Designing an antibody Fv against the PRD domain of LicT

The surface covered by the binder was a largely helical face of the PRD domain of LicT, a transcription antiterminator from Bacillus subtilis. Aromatic and aliphatic side chains lay there among polar and charged ones. The binder was an antibody Fv, made of the variable domains of a heavy chain (HC) and a light chain (LC).

Target sequence: NIINITKVMQEILSIVKYHFKIEFNEESLHYYRFVTHLKFFAQRLFNGTHMESQDDFLLDTVKEKYHRAYECTKKIQTYIEREYEHKLTSDELLYLTIHIERVVKQA

Starting design: VH: QVQLQQWGAGLLKPSETLSLTCAVYGGSNKGYAWSWIRQPPGKGLEWIGEIYNQDDPNYNPSLKSRVTMSVDTSKNQFSLKVSSVTAADTAVYFCARQSVKTLFFHVWGKGTTVTVSS VL: QSVLTQPPSASGTPGQRVSISCSGSSSSNAIEGVWWYQQLPGTAPKLLIFQNNKRPSGVPDRFSGSKSGTSASLAISGLRSEDEADYYCAAFDHFTFISVFGTGTKVTVL

Structure prediction before any mutation:
């Protein structure tokens, strides 16, 4: 429901802020895209619709290139798996990492 | 009721700079990004880019080196420039407003036909 | 470069149901939803469907959208002559951060 979607979004944003010790630039394009992405992610989480991962090669590349953002994504993965019993797919890990990298580079 | 009106020069020679402007009437722009989309004759839609406020445009990588977008918030206008045009830039150019929360283009301008002579 | 592929054309007689597919690459842009636009001849596109299957106010319920796996579909039931138009799917590519339009489908009413 809407309350749970907002809670997940807020917790993920907090994880990012704490991991990087930053304040978000809430006027940036990357910030609103990240928040939008989190809203859709949370909606899928609570609707039970899972995306099947199709290509792990891109994730491997992103793990190496954006290591700190990927480490942050792993913290998000731990939170989601513990609280909502959903194992993040490779695509979910990939897109979270890319969004985090872009939003924190502008902060 | 939100409306977009667009204008600009429609006939260009190769190497000139295409310059188009779009104005918003009848509503607030809060929560919306500005976009340009083009459609060559008989072809499909191609997203050119977007801008939110004045700070951080995002362009189609295939066009990025030639495209500049800007916003004049005091006039509720946003502009597109495409440098070094060729015949391949001949198209109808649409401005559109995108909701940042839902990602769809809910309001479109009527289009401006741009022809680049060969 | 991401591509959303549609059949180039589709046709039907008045009253029939026509379906248009939209498919992308494996890491594509349809993950958070697909949008559908109608473009009548000589006009700007108009939003028909957002987030796979939701209709904005004013769009008749004979237009419907669905998604199965990585493929999305637009259906037009009760086909009418005014439905003759080009139809484009669209999505946001989260890898490249660009909006992507499908290749387009011309619907002809016979």
């Amino acid at each position: 429901n809407i309350i749970n979607i907002t809670k997940v979004m807020q917790e993920i944003l907090s994880i990012v802020k704490y991991h990087f010790k930053i304040e978000f630039n809430e006027e940036s394009l990357h910030y609103y895209r990240f928040v939008t992405h989190l809203k859709f992610f949370a909606q899928r989480l609570f609707n039970g619709t899972h995306m099947e991962s199709q290509d792990d090669f891109l994730l491997d590349t992103v793990k190496e290139k954006y290591h700190r953002a990927y480490e942050c994504t792993k913290k998000i993965q731990t939170y989601i798996e513990r609280e909502y019993e959903h194992k993040l797919t490779s695509d979910e890990l990939l897109y979270l990492t890319i969004h985090i990298e872009r939003v924190v580079k502008q902060a | 009721q939100v409306q977009l009106q667009q204008w600009g020069a429609g006939l260009l020679k190769p190497s000139e700079t295409l310059s188009l402007t779009c104005a918003v009437y009848g509503g607030s722009n809060k929560g919306y990004a500005w976009s340009w989309i083009r459609q060559p004759p008989g072809k499909g839609l191609e997203w050119i880019g977007e801008i939110y406020n004045q700070d951080d445009p995002n362009y189609n990588p295939s066009l990025k080196s030639r495209v500049t977008m800007s916003v004049d918030t005091s006039k509720n206008q946003f502009s597109l420039k495409v440098s070094s045009v060729t015949a391949a830039d001949t198209a109808v150019y649409f401005c559109a407003r995108q909701s940042v929360k839902t990602l769809f283009f809910h309001v479109w301008g009527k289009g401006t036909t741009v022809t680049v002579s060969s | 470069q991401s591509v959303l592929t549609q059949p180039p054309s589709a046709s039907g007689t008045p009253g029939q149901r026509v379906s248009i597919s939209c498919s992308g690459s494996s890491s594509s842009n349809a993950i958070e939803g697909v949008w559908w636009y109608q473009q009548l001849p000589g006009t700007a596109p108009k939003l028909l469907i957002f987030q796979n299957n939701k209709r904005p106010s004013g769009v008749p319920d004979r237009f419907s959208g669905s998604k199965s796996g990585t493929s999305a579909s637009l259906a037009i039931s009760g086909l009418r002559s005014e439905d003759e138009a080009d139809y484009y799917c669209a999505a946001f590519d989260h890898f490249t951060f660009i909006s992507v339009f499908g290749t387009g489908t011309k619907v002809t009413v016979l």

All structures and effects on binding were computed, not measured. Residues are numbered sequentially along each chain, not by an antibody convention. Binder residues carry the prefix HC or LC, and all others belong to the target.

In the starting model, the heavy chain lay over Leu29, Tyr32, Arg33 and Thr36, with a salt bridge from HC Glu50 to Arg33. The light chain covered His37, Phe40 and the helical stretch from Tyr95 to Arg102. Each mutant was made from the running best, initially this design, and compared with it.

1. LC Ala30→Gly was predicted to weaken binding. The alanine, in CDR-L1, had no stable contact with the target, and the mutant could not be placed reliably, so contacts did not explain the result. Glycine allows more backbone conformations and may have loosened the loop. The starting design was kept.

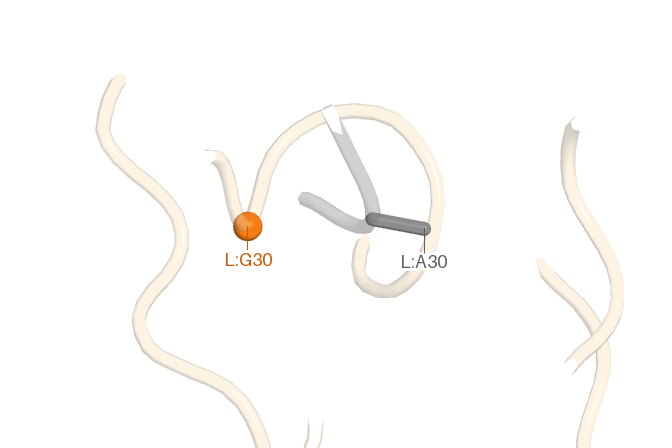
LC Ala30→Gly, with the old side chain gray and the new residue orange; target residues, blue in the close-ups, are too distant to appear here. Here and below, any dashes link polar atoms that lie close in one sampled model; only those that persist from model to model count as bonds in the text.

2. LC Gln51→Glu + LC Phe92→Leu made the modelled interaction much stronger. In CDR-L2, the glutamate kept the glutamine's packing against Phe40 and added a salt bridge to Lys39. In CDR-L3, the leucine rested against Arg33, as the phenylalanine had. Gaining a complementary charge with almost no change of shape was a plausible cause, although neither substitution was tested alone. This mutant became the running best.

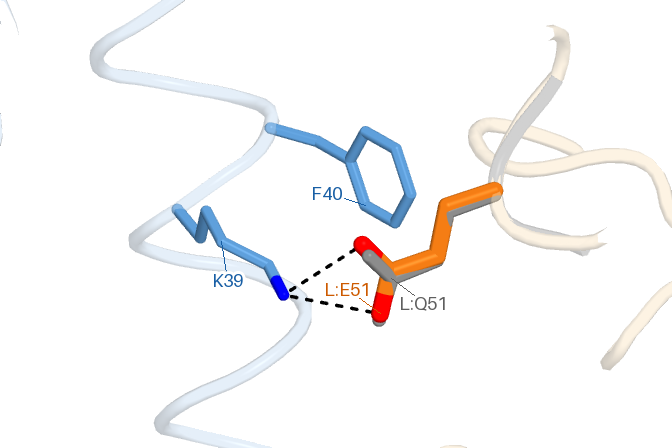
LC Gln51→Glu beside target Lys39 and Phe40, with the previous binder superimposed on the new pose.

3. With HC Tyr52→Val + HC Val100→Glu + LC Phe95→Asn, computed binding went down sharply. HC Tyr52 had hydrogen-bonded to the backbone of Glu27 and lain against Ser28 and Leu29. HC Val100 had contacted Leu29 and Tyr32, and LC Phe95 had contacted Ile98. The mutant gave no dependable pose. Putting polar groups at two hydrophobic contacts may have been costly, but the three effects could not be separated, and none of the substitutions was retained.

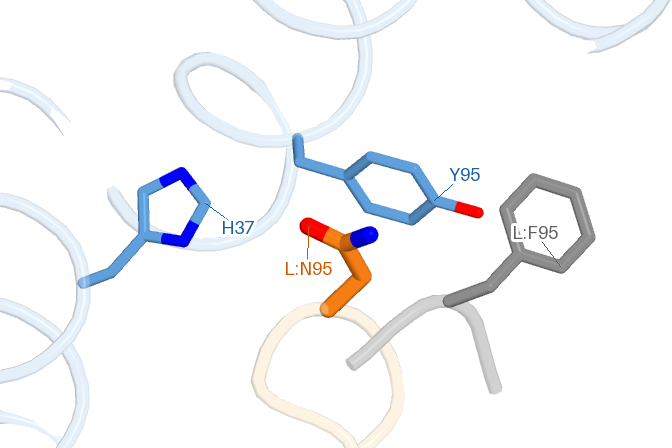
LC Phe95→Asn with target His37 and Tyr95, the previous binder overlaid on the new pose.

4. HC Lys30→Arg + LC Asn29→Ile + LC Gly33→Leu was far inferior by the score. LC Asn29 had formed a hydrogen bond to Asp91, which an isoleucine side chain cannot do. HC Lys30 had only grazed Glu27, as LC Gly33 had Phe40. The lost bond or the extra bulk in CDR-L1 might have been responsible, but the mutant's position on the target was too uncertain to tell. The running best was unchanged.

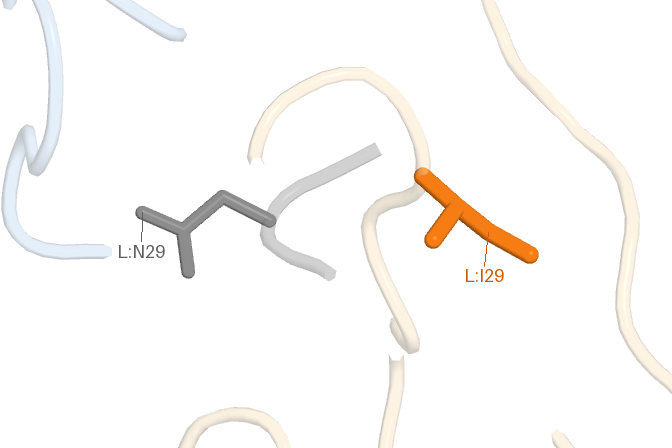
LC Asn29→Ile, with the previous binder superimposed on the new pose and no target residue near enough to draw.

5. LC His94→Lys was predicted to weaken binding greatly. The histidine, in CDR-L3, had packed against Tyr95 and hydrogen-bonded to His99. Lysine kept the packing but exchanged the hydrogen bond for a salt bridge to Asp91, while heavy-chain contacts around Leu29 and Arg33 rearranged. The new charge pair apparently did not make up for the fit of the compact, polar ring, and the histidine stayed.

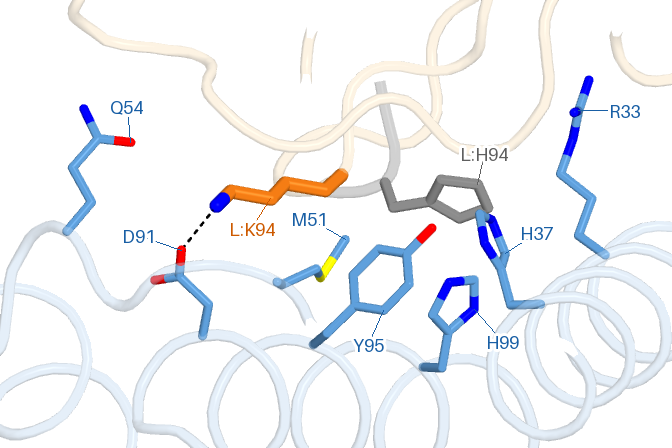
LC His94→Lys among target residues including Asp91, Tyr95 and His99.

6. After LC Glu32→Phe, the modelled interaction became much weaker. This CDR-L1 glutamate had hydrogen-bonded to His37, lain against Phe40 and formed a salt bridge with Arg44. The phenylalanine instead met Tyr95 and His99 in a shifted pose, and CDR-H3 lost contacts with Tyr32 and Thr36. The carboxylate had probably helped to set the orientation of the whole Fv. The mutant was discarded.

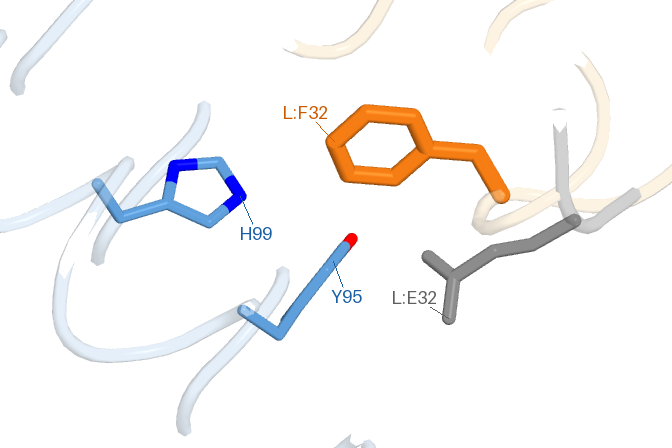
LC Glu32→Phe with target Tyr95 and His99, the previous binder overlaid on the new pose.

7. HC Tyr52→Glu raised computed binding. Like the tyrosine, this CDR-H2 glutamate packed against Ser28 and Leu29, but its hydrogen bond went to the backbone of Leu29 instead of Glu27. HC Val100 also gained a contact with Ser28. A smaller side chain may have let the heavy chain settle more comfortably where the target's loop entered a helix. The substitution was carried forward.

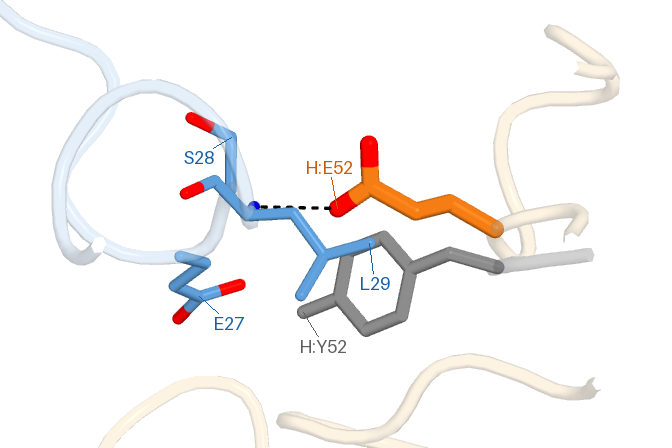
HC Tyr52→Glu beside target Glu27, Ser28 and Leu29.

8. HC Glu52→Val + LC Phe95→Leu + LC Ser99→Glu was superior by the score. LC Ser99 had scarcely reached Arg33, whereas the longer, acidic glutamate formed a salt bridge with it. HC Val52 gave up the hydrogen bond to Leu29 and only brushed the target, and LC Leu95 replaced packing against Ile98 with glancing contacts to Leu58, Tyr95 and Ile98. Nearby, the backbone of LC Thr96 gained a hydrogen bond to Arg102, and LC Phe97 reached His30. The salt bridge may have outweighed the lighter packing, though its contribution was not isolated. All three substitutions entered the running best.

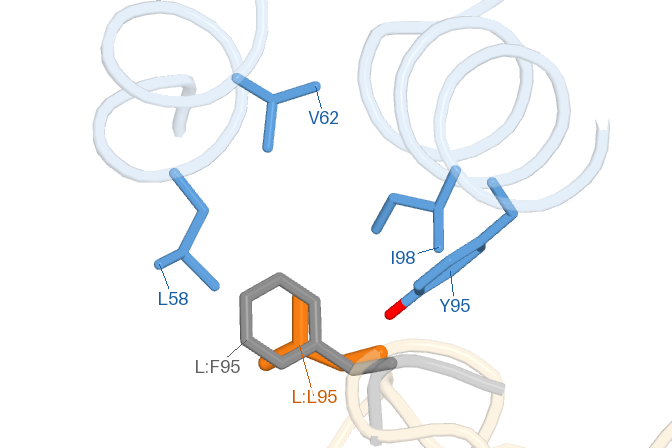
LC Phe95→Leu with target Leu58, Val62, Tyr95 and Ile98.

9. LC Glu32→Ile lowered computed binding steeply. Isoleucine preserved the packing against Phe40 but could make neither the hydrogen bond to His37 nor the salt bridge to Arg44. Together with mutant 6, this suggested that hydrophobic contact alone was insufficient here, whether aromatic or aliphatic. The glutamate was retained.

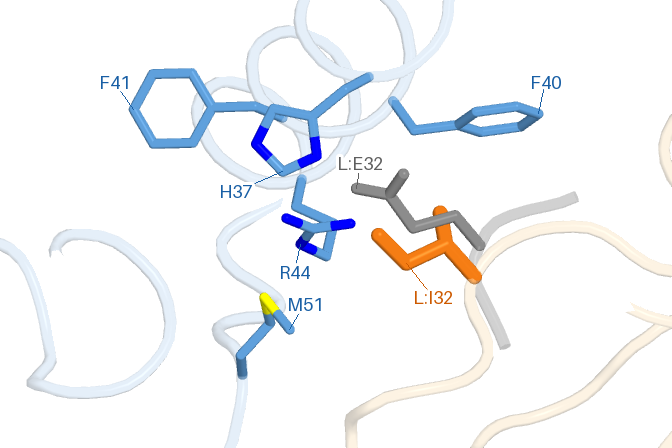
LC Glu32→Ile among target residues including His37, Phe40 and Arg44.

10. With HC Asp56→Ser + LC Gly33→Leu, the modelled interaction got weaker. The shorter serine lost the aspartate's hydrogen bond to Gln106. The leucine gained packing against Thr36 and Phe40, but HC Leu103 lost its own contact with Thr36, and the salt bridge from LC Glu51 to Lys39 disappeared. The added bulk may thus have displaced useful neighbours. Neither substitution was kept.

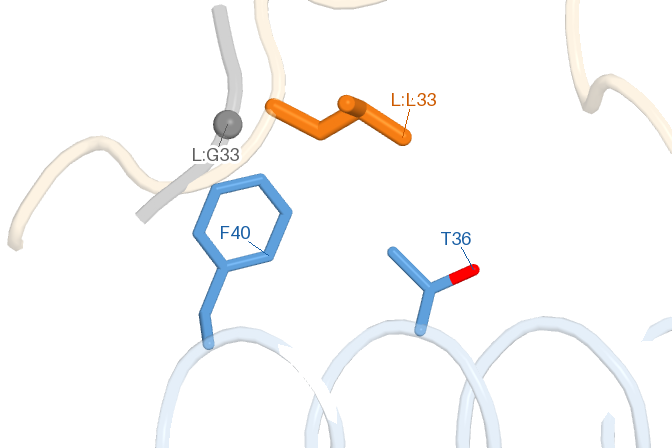
LC Gly33→Leu beside target Thr36 and Phe40.

11. HC Gln98→Tyr + LC Phe97→Glu left computed binding about the same. The tyrosine contacted Leu29, as the glutamine had. LC Phe97 had nestled among His30, Arg33, Ile98, His99 and Arg102; its replacement hydrogen-bonded to His30 and formed salt bridges with both arginines. Charge pairing seemed roughly to offset the lost aromatic packing in this basic patch. The running best stood.

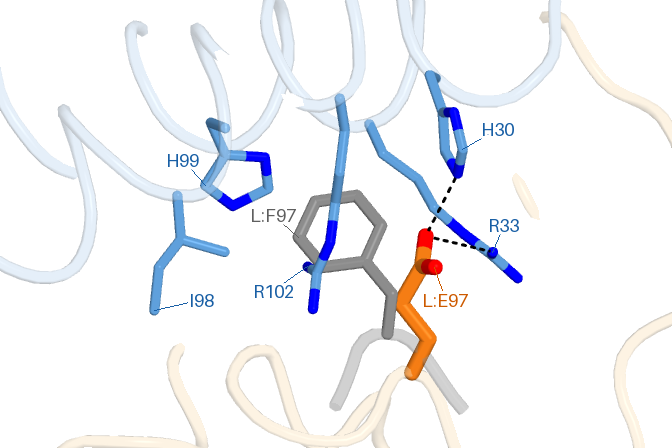
LC Phe97→Glu with target His30, Arg33, Ile98, His99 and Arg102.

12. HC Leu103→Thr + LC Gly33→Met + LC Thr96→Trp was predicted to weaken binding severely. In CDR-H3, the leucine had spanned Tyr32, Arg33 and Thr36, whereas the smaller threonine met Leu29 and Tyr32. The methionine lay against Thr36 and Phe40, and the tryptophan merely skimmed Arg102, without the earlier backbone hydrogen bond. Every mutant that enlarged LC Gly33 had fared worse, although always with other substitutions present. This one was also set aside.

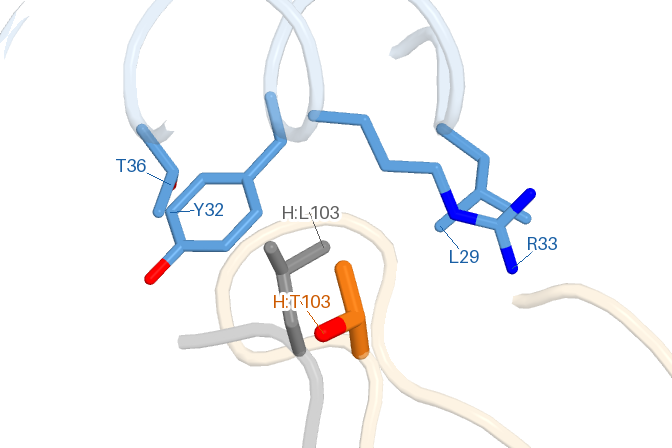
HC Leu103→Thr with target Leu29, Tyr32, Arg33 and Thr36.

13. HC Gln98→Leu + LC His94→Phe + LC Phe97→Asp proved much inferior by the score. HC Leu98 made only marginal contact with Leu29 and Arg33. LC Asp97 paired with Arg33 and Arg102, much as the glutamate had in mutant 11. LC Phe94 packed against His37, Phe40 and His99 and made backbone hydrogen bonds to His99 and Arg102, while LC Glu32 lost its hydrogen bond to His37. In light of mutant 5, replacing the histidine was a likely but unproven cause. The mutant was not carried forward.

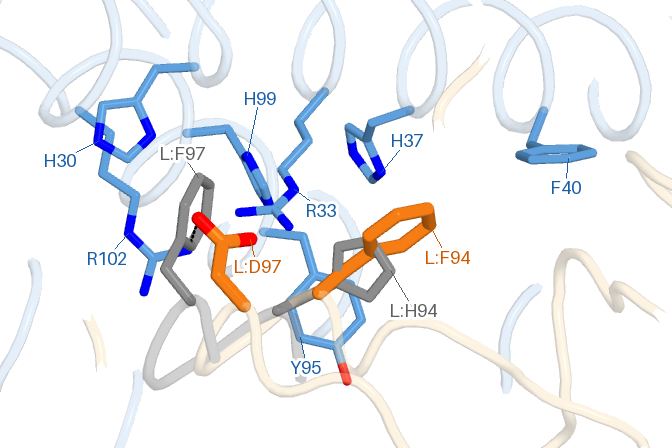
LC His94→Phe + LC Phe97→Asp among target residues including Arg33, His37, Phe40, His99 and Arg102.

14. HC Lys30→Asn made no appreciable difference to the modelled interaction. In the running best, this CDR-H1 lysine formed a salt bridge with Glu27, whereas the asparagine made no persistent contact. That charge pair, on a target loop, apparently contributed little, as is common when water competes for both partners. The lysine was left in place.

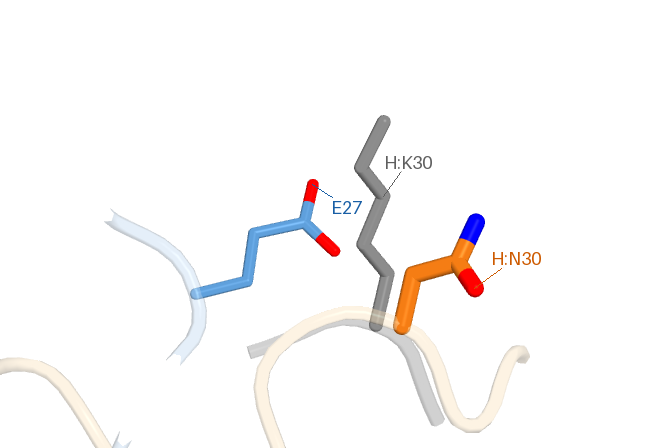
HC Lys30→Asn near target Glu27.

The best design overall was mutant 8, which differed from the start by HC Tyr52→Val + LC Gln51→Glu + LC Phe92→Leu + LC Phe95→Leu + LC Ser99→Glu. Its predicted binding was far stronger than that of the starting design, and its interface was modelled with confidence.

Final design: VH: QVQLQQWGAGLLKPSETLSLTCAVYGGSNKGYAWSWIRQPPGKGLEWIGEIVNQDDPNYNPSLKSRVTMSVDTSKNQFSLKVSSVTAADTAVYFCARQSVKTLFFHVWGKGTTVTVSS VL: QSVLTQPPSASGTPGQRVSISCSGSSSSNAIEGVWWYQQLPGTAPKLLIFENNKRPSGVPDRFSGSKSGTSASLAISGLRSEDEADYYCAALDHLTFIEVFGTGTKVTVL

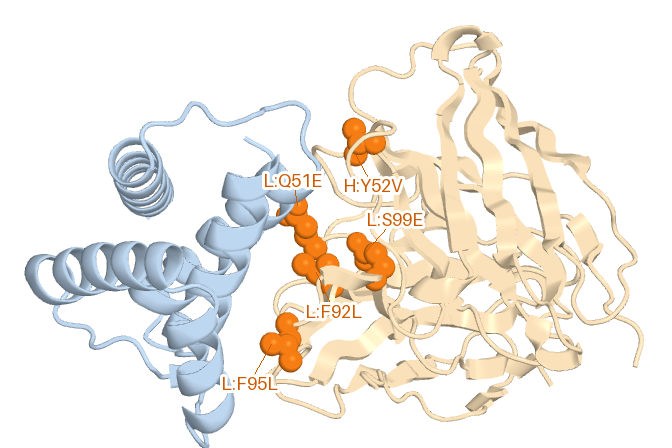
The final complex, with the target pale blue, the binder pale orange and the side chains that differ from the start shown as orange spheres.

The predictions favored acidic side chains facing the target's basic helical residues. The clearest case was LC Glu32, which engaged Arg44 and His37. LC Glu51 paired with Lys39, and LC Glu99 joined HC Glu50 at Arg33, though both arrived alongside other substitutions. Histidine was favored at LC position 94, against Tyr95 and His99. Hydrophobic HC Val100 and HC Leu103 covered the helix from Leu29 to Thr36, while LC position 97 appeared to accept either phenylalanine or glutamate, and HC position 52 suited a residue smaller than tyrosine.

The predictions disfavored hydrophobic replacements for LC Glu32, lysine in place of LC His94 and glycine in place of LC Ala30. Less certainly, they argued against enlarging LC Gly33 or making the hydrophobic CDR-H3 contacts polar. A new salt bridge was not sufficient in itself, and looked most useful where it preserved the contacts that the position already made.